# Nanobody design against a Lactococcus Spx/MgsR protein

The target is an Spx/MgsR family RNA polymerase-binding regulatory protein from Lactococcus.

Target sequence: MIRVFKNRSYNFAIERIKKLFDDYHVSYEILTPTRLKREYILHILKISDNGFEQIMVSKMKGKKLYDQVFGDEDIEKFTVNEMIDILLINPRLIKTPIIFNDTQLLVGYDPDGIRLFLPRIRQRHFKVQQEGRAK

Starting nanobody, numbered sequentially along the chain: QVQLVESGGGLVQAGGSLRLSCAASGILALIYAMGWYRQAPGKERELVAGIGRVDGDTYYADSVKGRFTISRDNAKNTVYLQMNSLKPEDTAVYYCAAGRYSPEDPDYWGQGTQVTVSS

Modelled complex:
Amino acid sequence: MIRVFKNRSYNFAIERIKKLFDDYHVSYEILTPTRLKREYILHILKISDNGFEQIMVSKMKGKKLYDQVFGDEDIEKFTVNEMIDILLINPRLIKTPIIFNDTQLLVGYDPDGIRLFLPRIRQRHFKVQQEGRAK
Amino acid sequence: QVQLVESGGGLVQAGGSLRLSCAASGILALIYAMGWYRQAPGKERELVAGIGRVDGDTYYADSVKGRFTISRDNAKNTVYLQMNSLKPEDTAVYYCAAGRYSPEDPDYWGQGTQVTVSS
Repeated sequence: MIRVFKNRSYNFAIERIKKLFDDYHVSYEILTPTRLKREYILHILKISDNGFEQIMVSKMKGKKLYDQVFGDEDIEKFTVNEMIDILLINPRLIKTPIIFNDTQLLVGYDPDGIRLFLPRIRQRHFKVQQEGRAK
Repeated sequence: QVQLVESGGGLVQAGGSLRLSCAASGILALIYAMGWYRQAPGKERELVAGIGRVDGDTYYADSVKGRFTISRDNAKNTVYLQMNSLKPEDTAVYYCAAGRYSPEDPDYWGQGTQVTVSS
């Protein structure tokens, strides 16, 4: 099951992702903050390359929200479980969109990366292109 | 751990005003909402007002709506309850409370402060 996490009611990137999946007849579920669960965050972290740093808004862009949530607390001192609780309480700390299934994760809108979630025929095209790009 | 310390209770005449303060300390990143409960003798503790720690959304019980105002000072990690037009039925011990998920199921409580409204 492909899931797409969003924080806002309307998002340009979300609408383009929905259109792409609809055009290719791909099944997906939209996750809003109220439908976000601990097991989803655990799974996203498991399949991520960089853990919380990959899925959280940057301190530079989110400074006001970071100050409101953490104040002067050192973020590094929180356990994994505490950080998950903080994200569930404050979902605006999570980047959007996040697209994921059982094995694949994409954080942010990336038109080339989203093709990993398409049917195998389209993935074959993307796979060849990916081997030519070091990232 | 979160610690909550109330102040500002006391004796006041009906129709008067009183301002309660609750200073929070400890690990506040885990707190979703703070609020005030009250308990009159022989009655169950009831939620009076709540406020979101980050978003600032407020809630009021019907019995105090229009008379009480909850507010916050994030710099001081302090929540205030301004109580106007006080009535004898507002007499109770007022407890500051904080919860991780809901103002209706607090995880942390203050020791309480007595508010007495005389006729």

None of these binders has been made or tested, and all structures and binding effects are predictions.

## CDR1 and the neighbouring loops

Round 1 applies p.Ala29Gly, p.Leu30Tyr, p.Tyr32Leu and p.Arg53Asp to the starting nanobody, the first reference. Under this variant, interaction with the target is predicted to be disfavoured. In the reference, binder Ala29 sits against target Val69, Phe70, Phe78 and Ile86, binder Leu30 against target Glu82 and Ile86, and binder Tyr32 against target Ile89. Binder Arg53 hydrogen-bonds to the target backbone at Gln68 and Val69. The edits could disturb any of these contacts, but the variant has no reliable pose to show which.

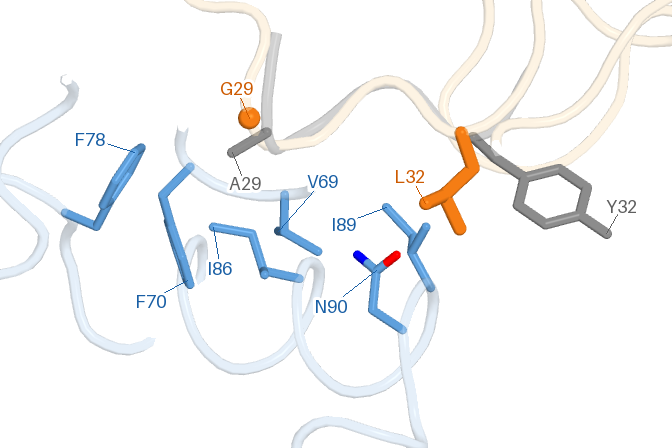
Edits p.Ala29Gly and p.Tyr32Leu are overlaid on the reference pose, with old side chains gray, new ones orange and target residues, including Phe70, Phe78 and Ile89, blue. These views use one predicted model apiece and draw its polar contacts as dashes; the text follows the consensus of the predictions, so the two can differ.

In round 2, p.Gly26Ala, p.Val54Ser and p.Tyr101Trp lower predicted binding. Binder Val54 in CDR2 rests on target Val69, while binder Gly26 and Tyr101 only graze target Glu73 and Asp85, respectively. Serine may give up a useful nonpolar contact, though the variant's placement is uncertain.

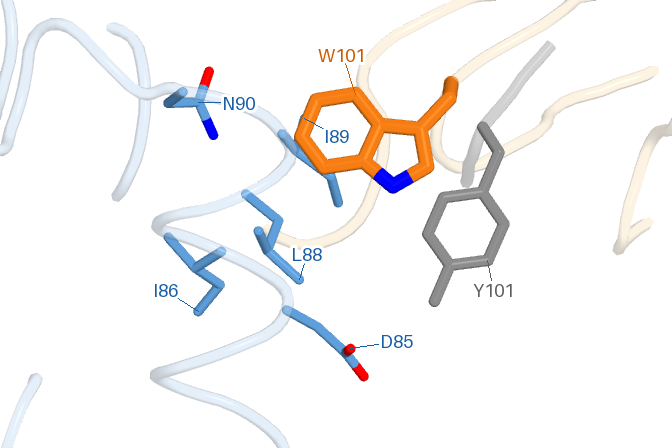
Edit p.Tyr101Trp is overlaid on the reference pose near target Asp85, Leu88 and Ile89.

Round 3 makes p.Ile27Ser and p.Asp105Pro, giving a better predicted binder than the reference. Binder position 27 trades packing against target Phe78 for a hydrogen bond to target Glu73, whose carboxylate is a natural partner for a hydroxyl. Binder position 105 in CDR3 has no lasting contact before or after. Serine offers the more visible explanation, but the edits are not separated, and both carry forward.

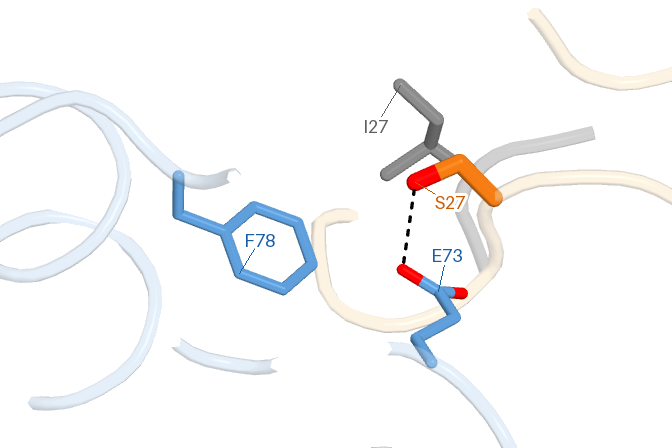
Edit p.Ile27Ser is shown with target Glu73 and Phe78.

With p.Gly26Ala, p.Tyr32Phe and p.Val54Ile in round 4, the binder is expected to bind less tightly. In the reference, binder Gly26 has no stable contact, Tyr32 meets target Ile89 and Val54 meets target Val69. The edits only add methyl groups and remove a hydroxyl, yet no dependable pose emerges, and the cause is unclear.

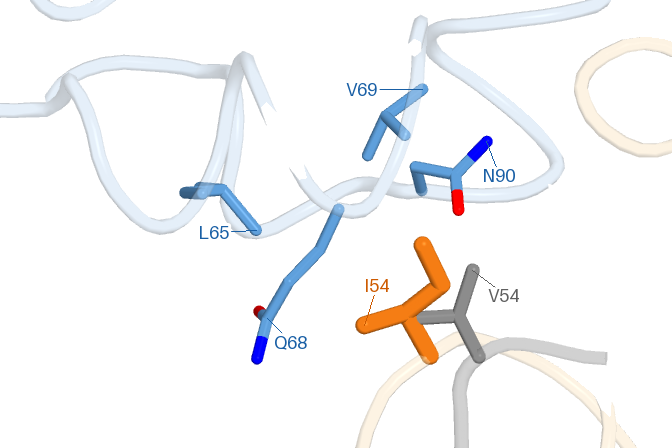
Edit p.Val54Ile is shown with target Leu65, Gln68 and Val69.

## CDR2, CDR3 and the target helices

Under p.Tyr32Gly and p.Arg100Lys in round 5, interaction is predicted to be favoured, and both edits join the reference. Without its ring, binder position 32 only brushes target Ile89. Binder Lys100 lies against target Asp85 and Ile89, which arginine only skimmed in the previous reference, and forms a salt bridge with Asp85. Binder Tyr101 also gains contact with target Leu88. Removing the bulky ring may let CDR3 settle against this helix.

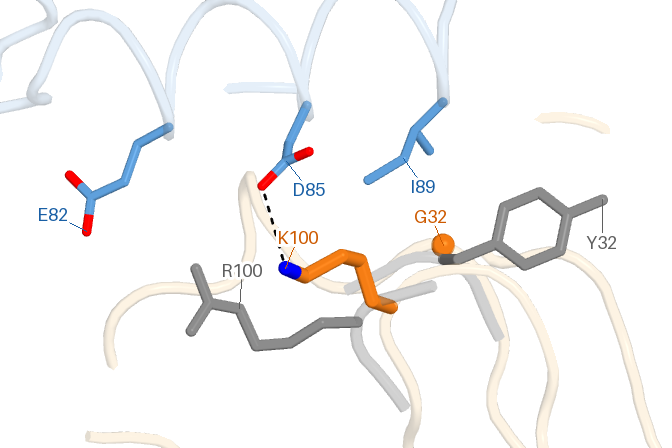
Edits p.Arg100Lys and p.Tyr32Gly are shown with target Glu82, Asp85 and Ile89.

In round 6, p.Asp55Glu and p.Pro103Ile sharply lower predicted binding. Neither position holds a contact before or after. Elsewhere, binder Ala29 loses its backbone hydrogen bond to target Glu73 and its packing against target Phe78, and binder Arg53 loses its bond to the backbone of target Gln68. This suggests an indirect shift in how the loops sit.

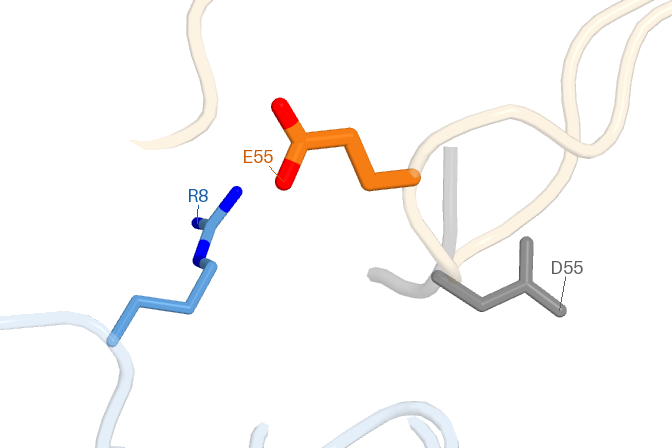
Edit p.Asp55Glu is shown near target Arg8, with the reference overlaid on the variant's pose.

Round 7 makes p.Gly32Asp and p.Val54Glu, giving a far worse predicted binder than the reference. Binder Gly32 lies at the edge of target Ile89, and binder Val54 leans on target Gln68 and Val69. The variant cannot be placed reliably, but carboxylates beside these nonpolar side chains would plausibly shed water with little in return.

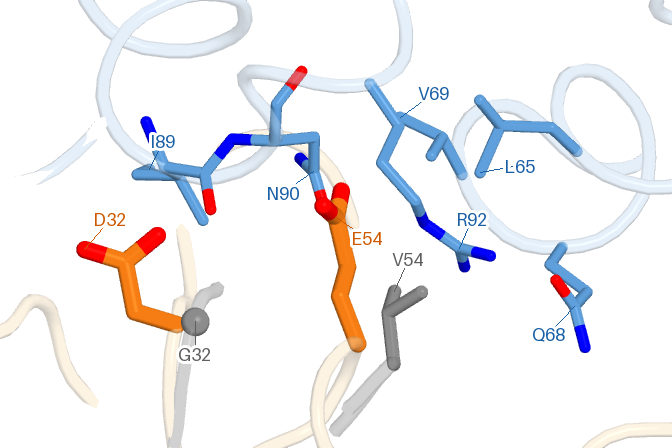
Edits p.Val54Glu and p.Gly32Asp are overlaid on the reference pose near target Gln68, Val69 and Ile89.

## The hydrophobic patch and its surroundings

With p.Ala29Phe and p.Leu30Gly in round 8, the binder is expected to bind much less tightly. The methyl of binder Ala29 fits against the target patch of Val69, Phe70, Phe78 and Ile86, where a phenyl ring may be too large. Glycine removes the binder side chain that covers target Glu82 and Ile86. With no trustworthy pose, either edit could be responsible.

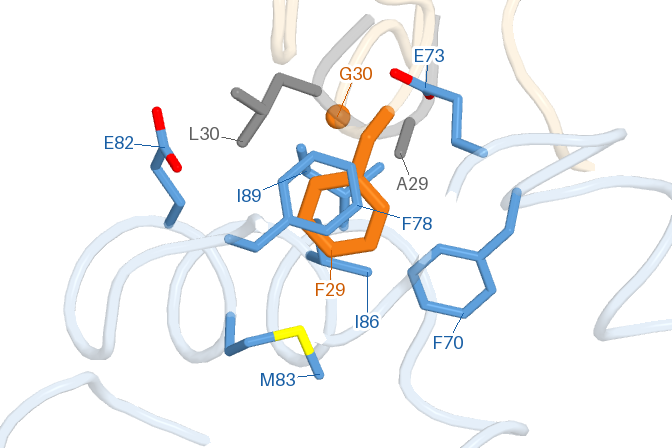
Edits p.Ala29Phe and p.Leu30Gly are overlaid on the reference pose near target Phe70, Phe78 and Ile86.

Under p.Met34Leu, p.Gly52Ala, p.Asp55Glu and p.Tyr101Phe in round 9, interaction is predicted to be favoured, and all four carry forward. Binder Glu55, longer than aspartate, reaches a salt bridge with target Arg92. Binder Phe101 gives up tyrosine's hydrogen bond to target Asp85 and lies across target Asp85, Leu88 and Ile89. Binder positions 34 and 52 make no lasting contact. The same p.Asp55Glu edit forms no bridge in round 6, so its effect seems to depend on the accompanying edits.

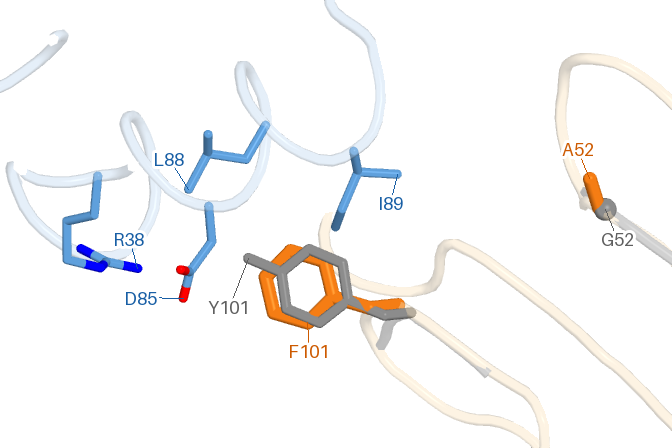
Edits p.Tyr101Phe and p.Gly52Ala are shown with target Asp85, Leu88 and Ile89.

In round 10, p.Ser27Ile, p.Gly32Tyr, p.Ala52Gly and p.Glu55Ser greatly lower predicted binding. Binder Ile27 and Tyr32 recover their packing against target Phe78 and Ile89. However, the hydrogen bonds from binder Ser27 to target Glu73 and Lys77 disappear, as does the bridge to target Arg92. Binder Ala29 also releases target Glu73, and binder Phe101 leaves target Leu88. The restored bulk apparently cannot offset these losses.

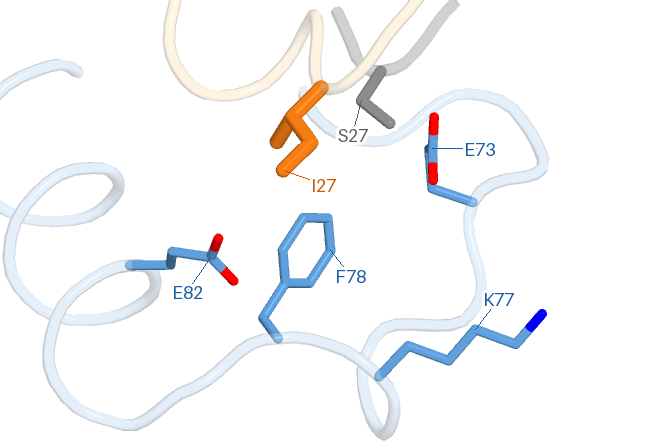
Edit p.Ser27Ile is shown with target Glu73, Lys77 and Phe78.

Round 11 makes p.Ala29Val, p.Leu30Tyr and p.Arg53Gln, giving a far worse predicted binder than the reference. Binder Ala29 and Leu30 together cover target Phe70, Phe78, Glu82 and Ile86, and larger residues may crowd that surface. Glutamine may also fall short of the target backbone at Gln68 and Val69, which binder Arg53 reaches. The pose is too uncertain to check either idea.

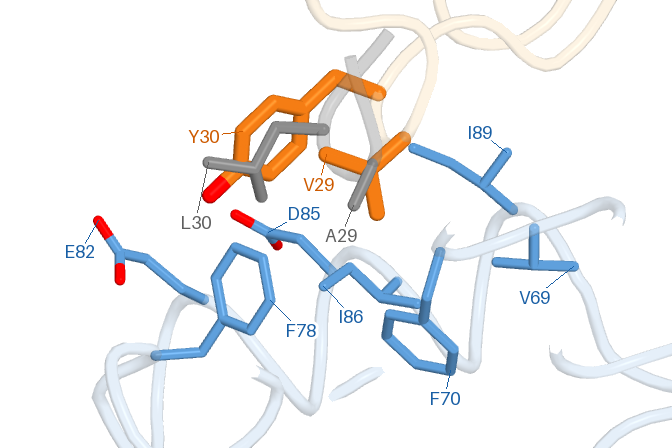
Edits p.Ala29Val and p.Leu30Tyr are shown with target Phe70, Phe78, Glu82 and Ile86.

## CDR1 between target Glu73 and Glu82

With p.Gly26Val, p.Leu28Asn, p.Ala29Pro and p.Phe101Val in round 12, the binder is expected to bind less tightly. Binder Pro29 touches more of the hydrophobic patch, but proline has no amide hydrogen, and the backbone bond to target Glu73 is lost. Binder Ser27 also loses its bond to that glutamate, and positions 26 and 28 lose their light contacts. Binder Val101 retains target Ile89 but no longer spans Asp85 and Leu88.

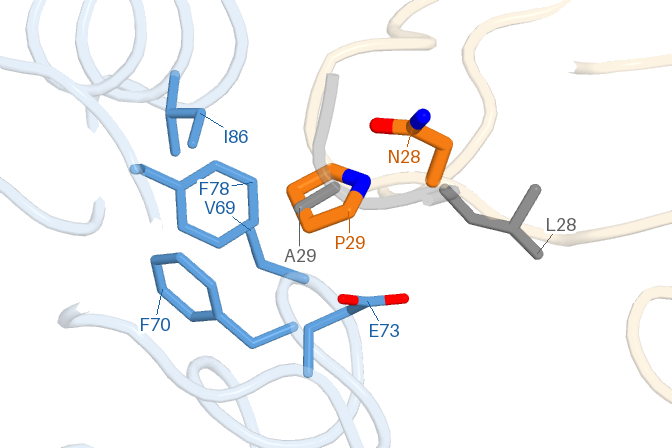
Edits p.Ala29Pro and p.Leu28Asn are shown with target Phe70, Glu73 and Phe78.

Under p.Leu28Asp, p.Leu30Tyr and p.Val54Asn in round 13, interaction is predicted to be strongly disfavoured. Binder Leu28 skims target Val69 and Glu73, so aspartate there could meet charge repulsion. The other edits replace aliphatic side chains that face target Phe78, Glu82 and Ile86 from position 30, and target Gln68 and Val69 from position 54. The new contacts cannot be modelled with confidence.

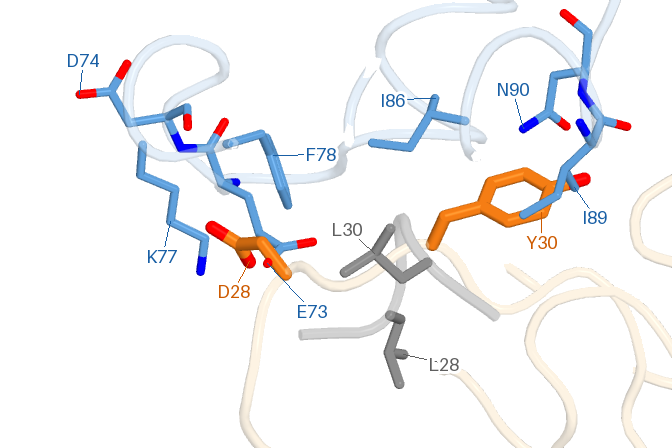
Edits p.Leu30Tyr and p.Leu28Asp are overlaid on the reference pose near target Glu73, Phe78 and Ile86.

In round 14, p.Ser27Ala, p.Leu30Arg, p.Gly32Ser and p.Phe101Tyr steeply lower predicted binding. Alanine lacks the hydroxyl of binder Ser27, the residue that bonds to target Glu73 and Lys77, and arginine brings charge toward target Phe78 and Ile86. The other edits add hydroxyls near target Ile89. No reliable pose is available to separate these effects.

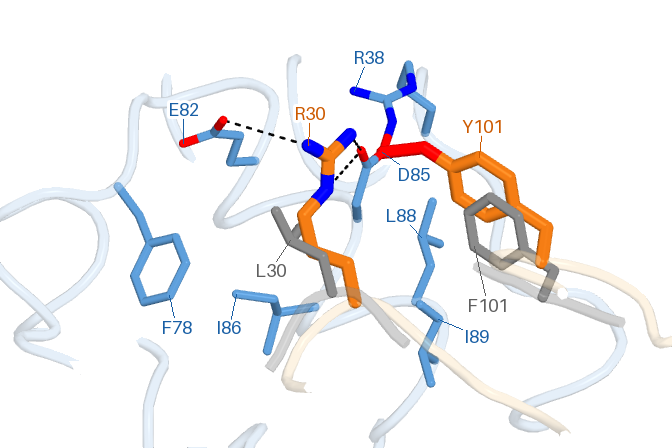
Edits p.Leu30Arg and p.Phe101Tyr are shown with target Phe78, Glu82, Asp85 and Leu88.

Round 15 makes p.Leu28Tyr and p.Leu30Arg, giving a much worse predicted binder than the reference. Binder Tyr28 gains a backbone hydrogen bond to target Glu73, and binder Arg30 forms salt bridges with target Glu82 and Asp85 while losing target Phe78. The gains do not explain the result. Partly burying a charge and giving up leucine's nonpolar fit may cost more than the bridges return.

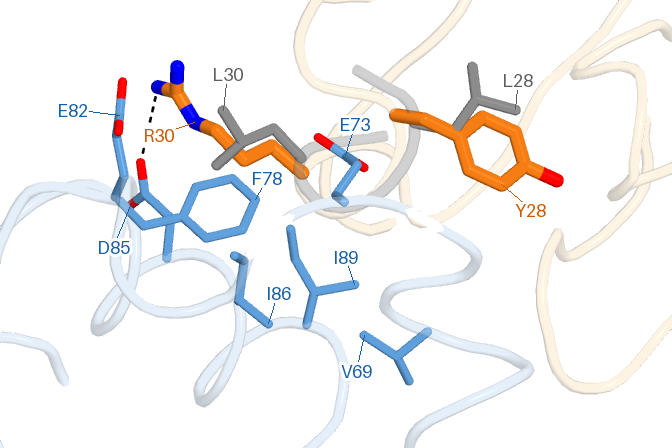
Edits p.Leu30Arg and p.Leu28Tyr are shown with target Glu73, Phe78, Glu82 and Asp85.

With p.Leu28Ile, p.Ala29Pro and p.Leu30Phe in round 16, the binder is expected to bind far less tightly. Binder Phe30 extends onto target Asp85 and Ile89, Ile28 has no stable contact, and the Pro29 backbone bonds to target Asn90 instead of Glu73. Elsewhere, binder Ser27 loses its bond to target Glu73, Lys100 its bridge to target Asp85, and Phe101 its contact with target Leu88. The broader CDR1 footprint may come at the expense of CDR3.

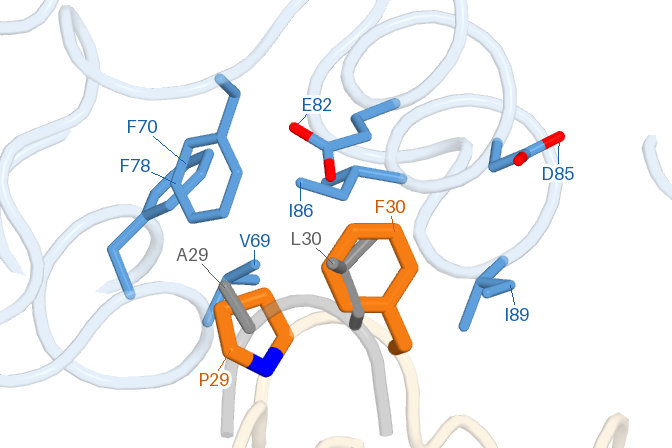
Edits p.Ala29Pro and p.Leu30Phe are shown with target Phe70, Phe78, Asp85 and Ile89.

Under p.Gly26Tyr, p.Ser27Ile, p.Leu30Lys and p.Phe101Tyr in round 17, interaction is predicted to be heavily disfavoured. Binder Lys30 pairs with target Glu82 but leaves Ile86, and binder Ile27 exchanges hydrogen bonds for contact with target Phe78, which binder Ala29 loses. Target Asp85 loses both its bridge to binder Lys100 and its packing with position 101. Binder Tyr26, like glycine, only grazes target Glu73. Again, a new salt bridge at position 30 accompanies losses nearby.

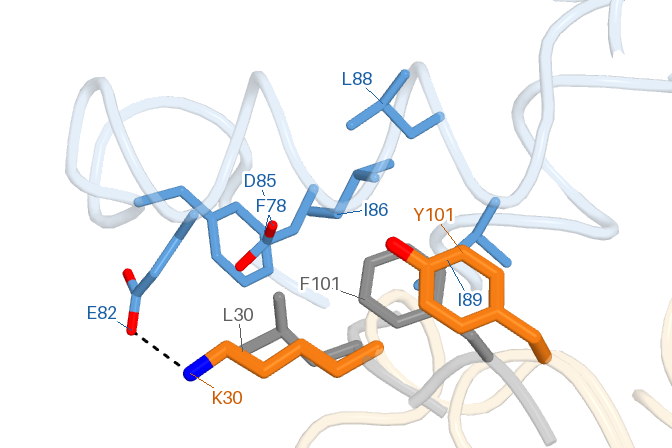
Edits p.Leu30Lys and p.Phe101Tyr are shown with target Glu82, Asp85, Ile86 and Leu88.

In round 18, p.Leu28Val, p.Pro103Ile and p.Glu104Arg raise predicted binding, and all three are kept. Binder Val28 makes a backbone hydrogen bond to target Glu73, which leucine only brushed, while binder Ser27 gives up its own bond to that residue. Binder positions 103 and 104 have no lasting contact before or after, so any contribution is presumably through loop shape or overall charge.

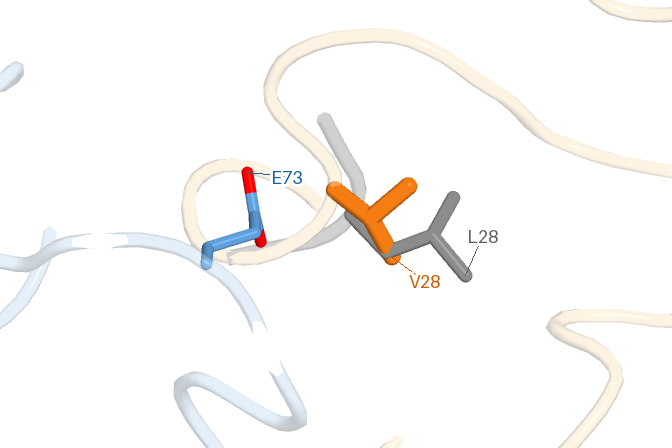
Edit p.Leu28Val is shown with target Glu73.

## The whole interface

The round 18 design is the best overall. It is predicted to bind far better than the start, with a confidently modelled interface.

Final sequence: QVQLVESGGGLVQAGGSLRLSCAASGSVALIGALGWYRQAPGKERELVAGIARVEGDTYYADSVKGRFTISRDNAKNTVYLQMNSLKPEDTAVYYCAAGKFSIRPPDYWGQGTQVTVSS

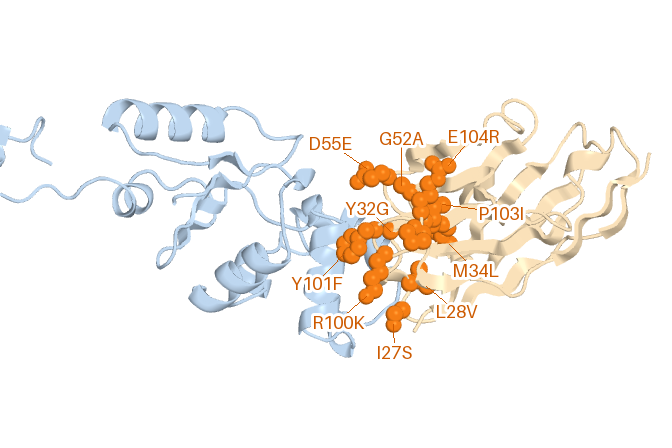
The final complex shows the target in pale blue and the binder in pale orange, with side chains that differ from the start as orange spheres.

In CDR1, the predictions favour a compact nonpolar fit: small Ala29 against target Val69, Phe70, Phe78 and Ile86, and aliphatic Leu30 against target Glu82 and Ile86. The binder backbone at positions 28 and 29 hydrogen-bonds to target Glu73, and small residues at binder positions 27 and 32 accompany the gains.

In CDR2, they favour a long hydrogen-bond donor, Arg53, and a small hydrophobe, Val54, at target Gln68 and Val69, with acidic Glu55 opposite target Arg92. In CDR3, they favour positively charged Lys100 beside target Asp85 and aromatic Phe101 across target Asp85, Leu88 and Ile89.

The predictions disfavour every tested variant that replaces binder Ala29, Leu30, Arg53 or Val54. That argues against glycine, proline or extra bulk at 29, glycine, rings or positive charge at 30, shorter side chains at 53, and polar or larger ones at 54. Because the edits always come in groups, these are patterns across combinations and do not establish the effect of any single residue.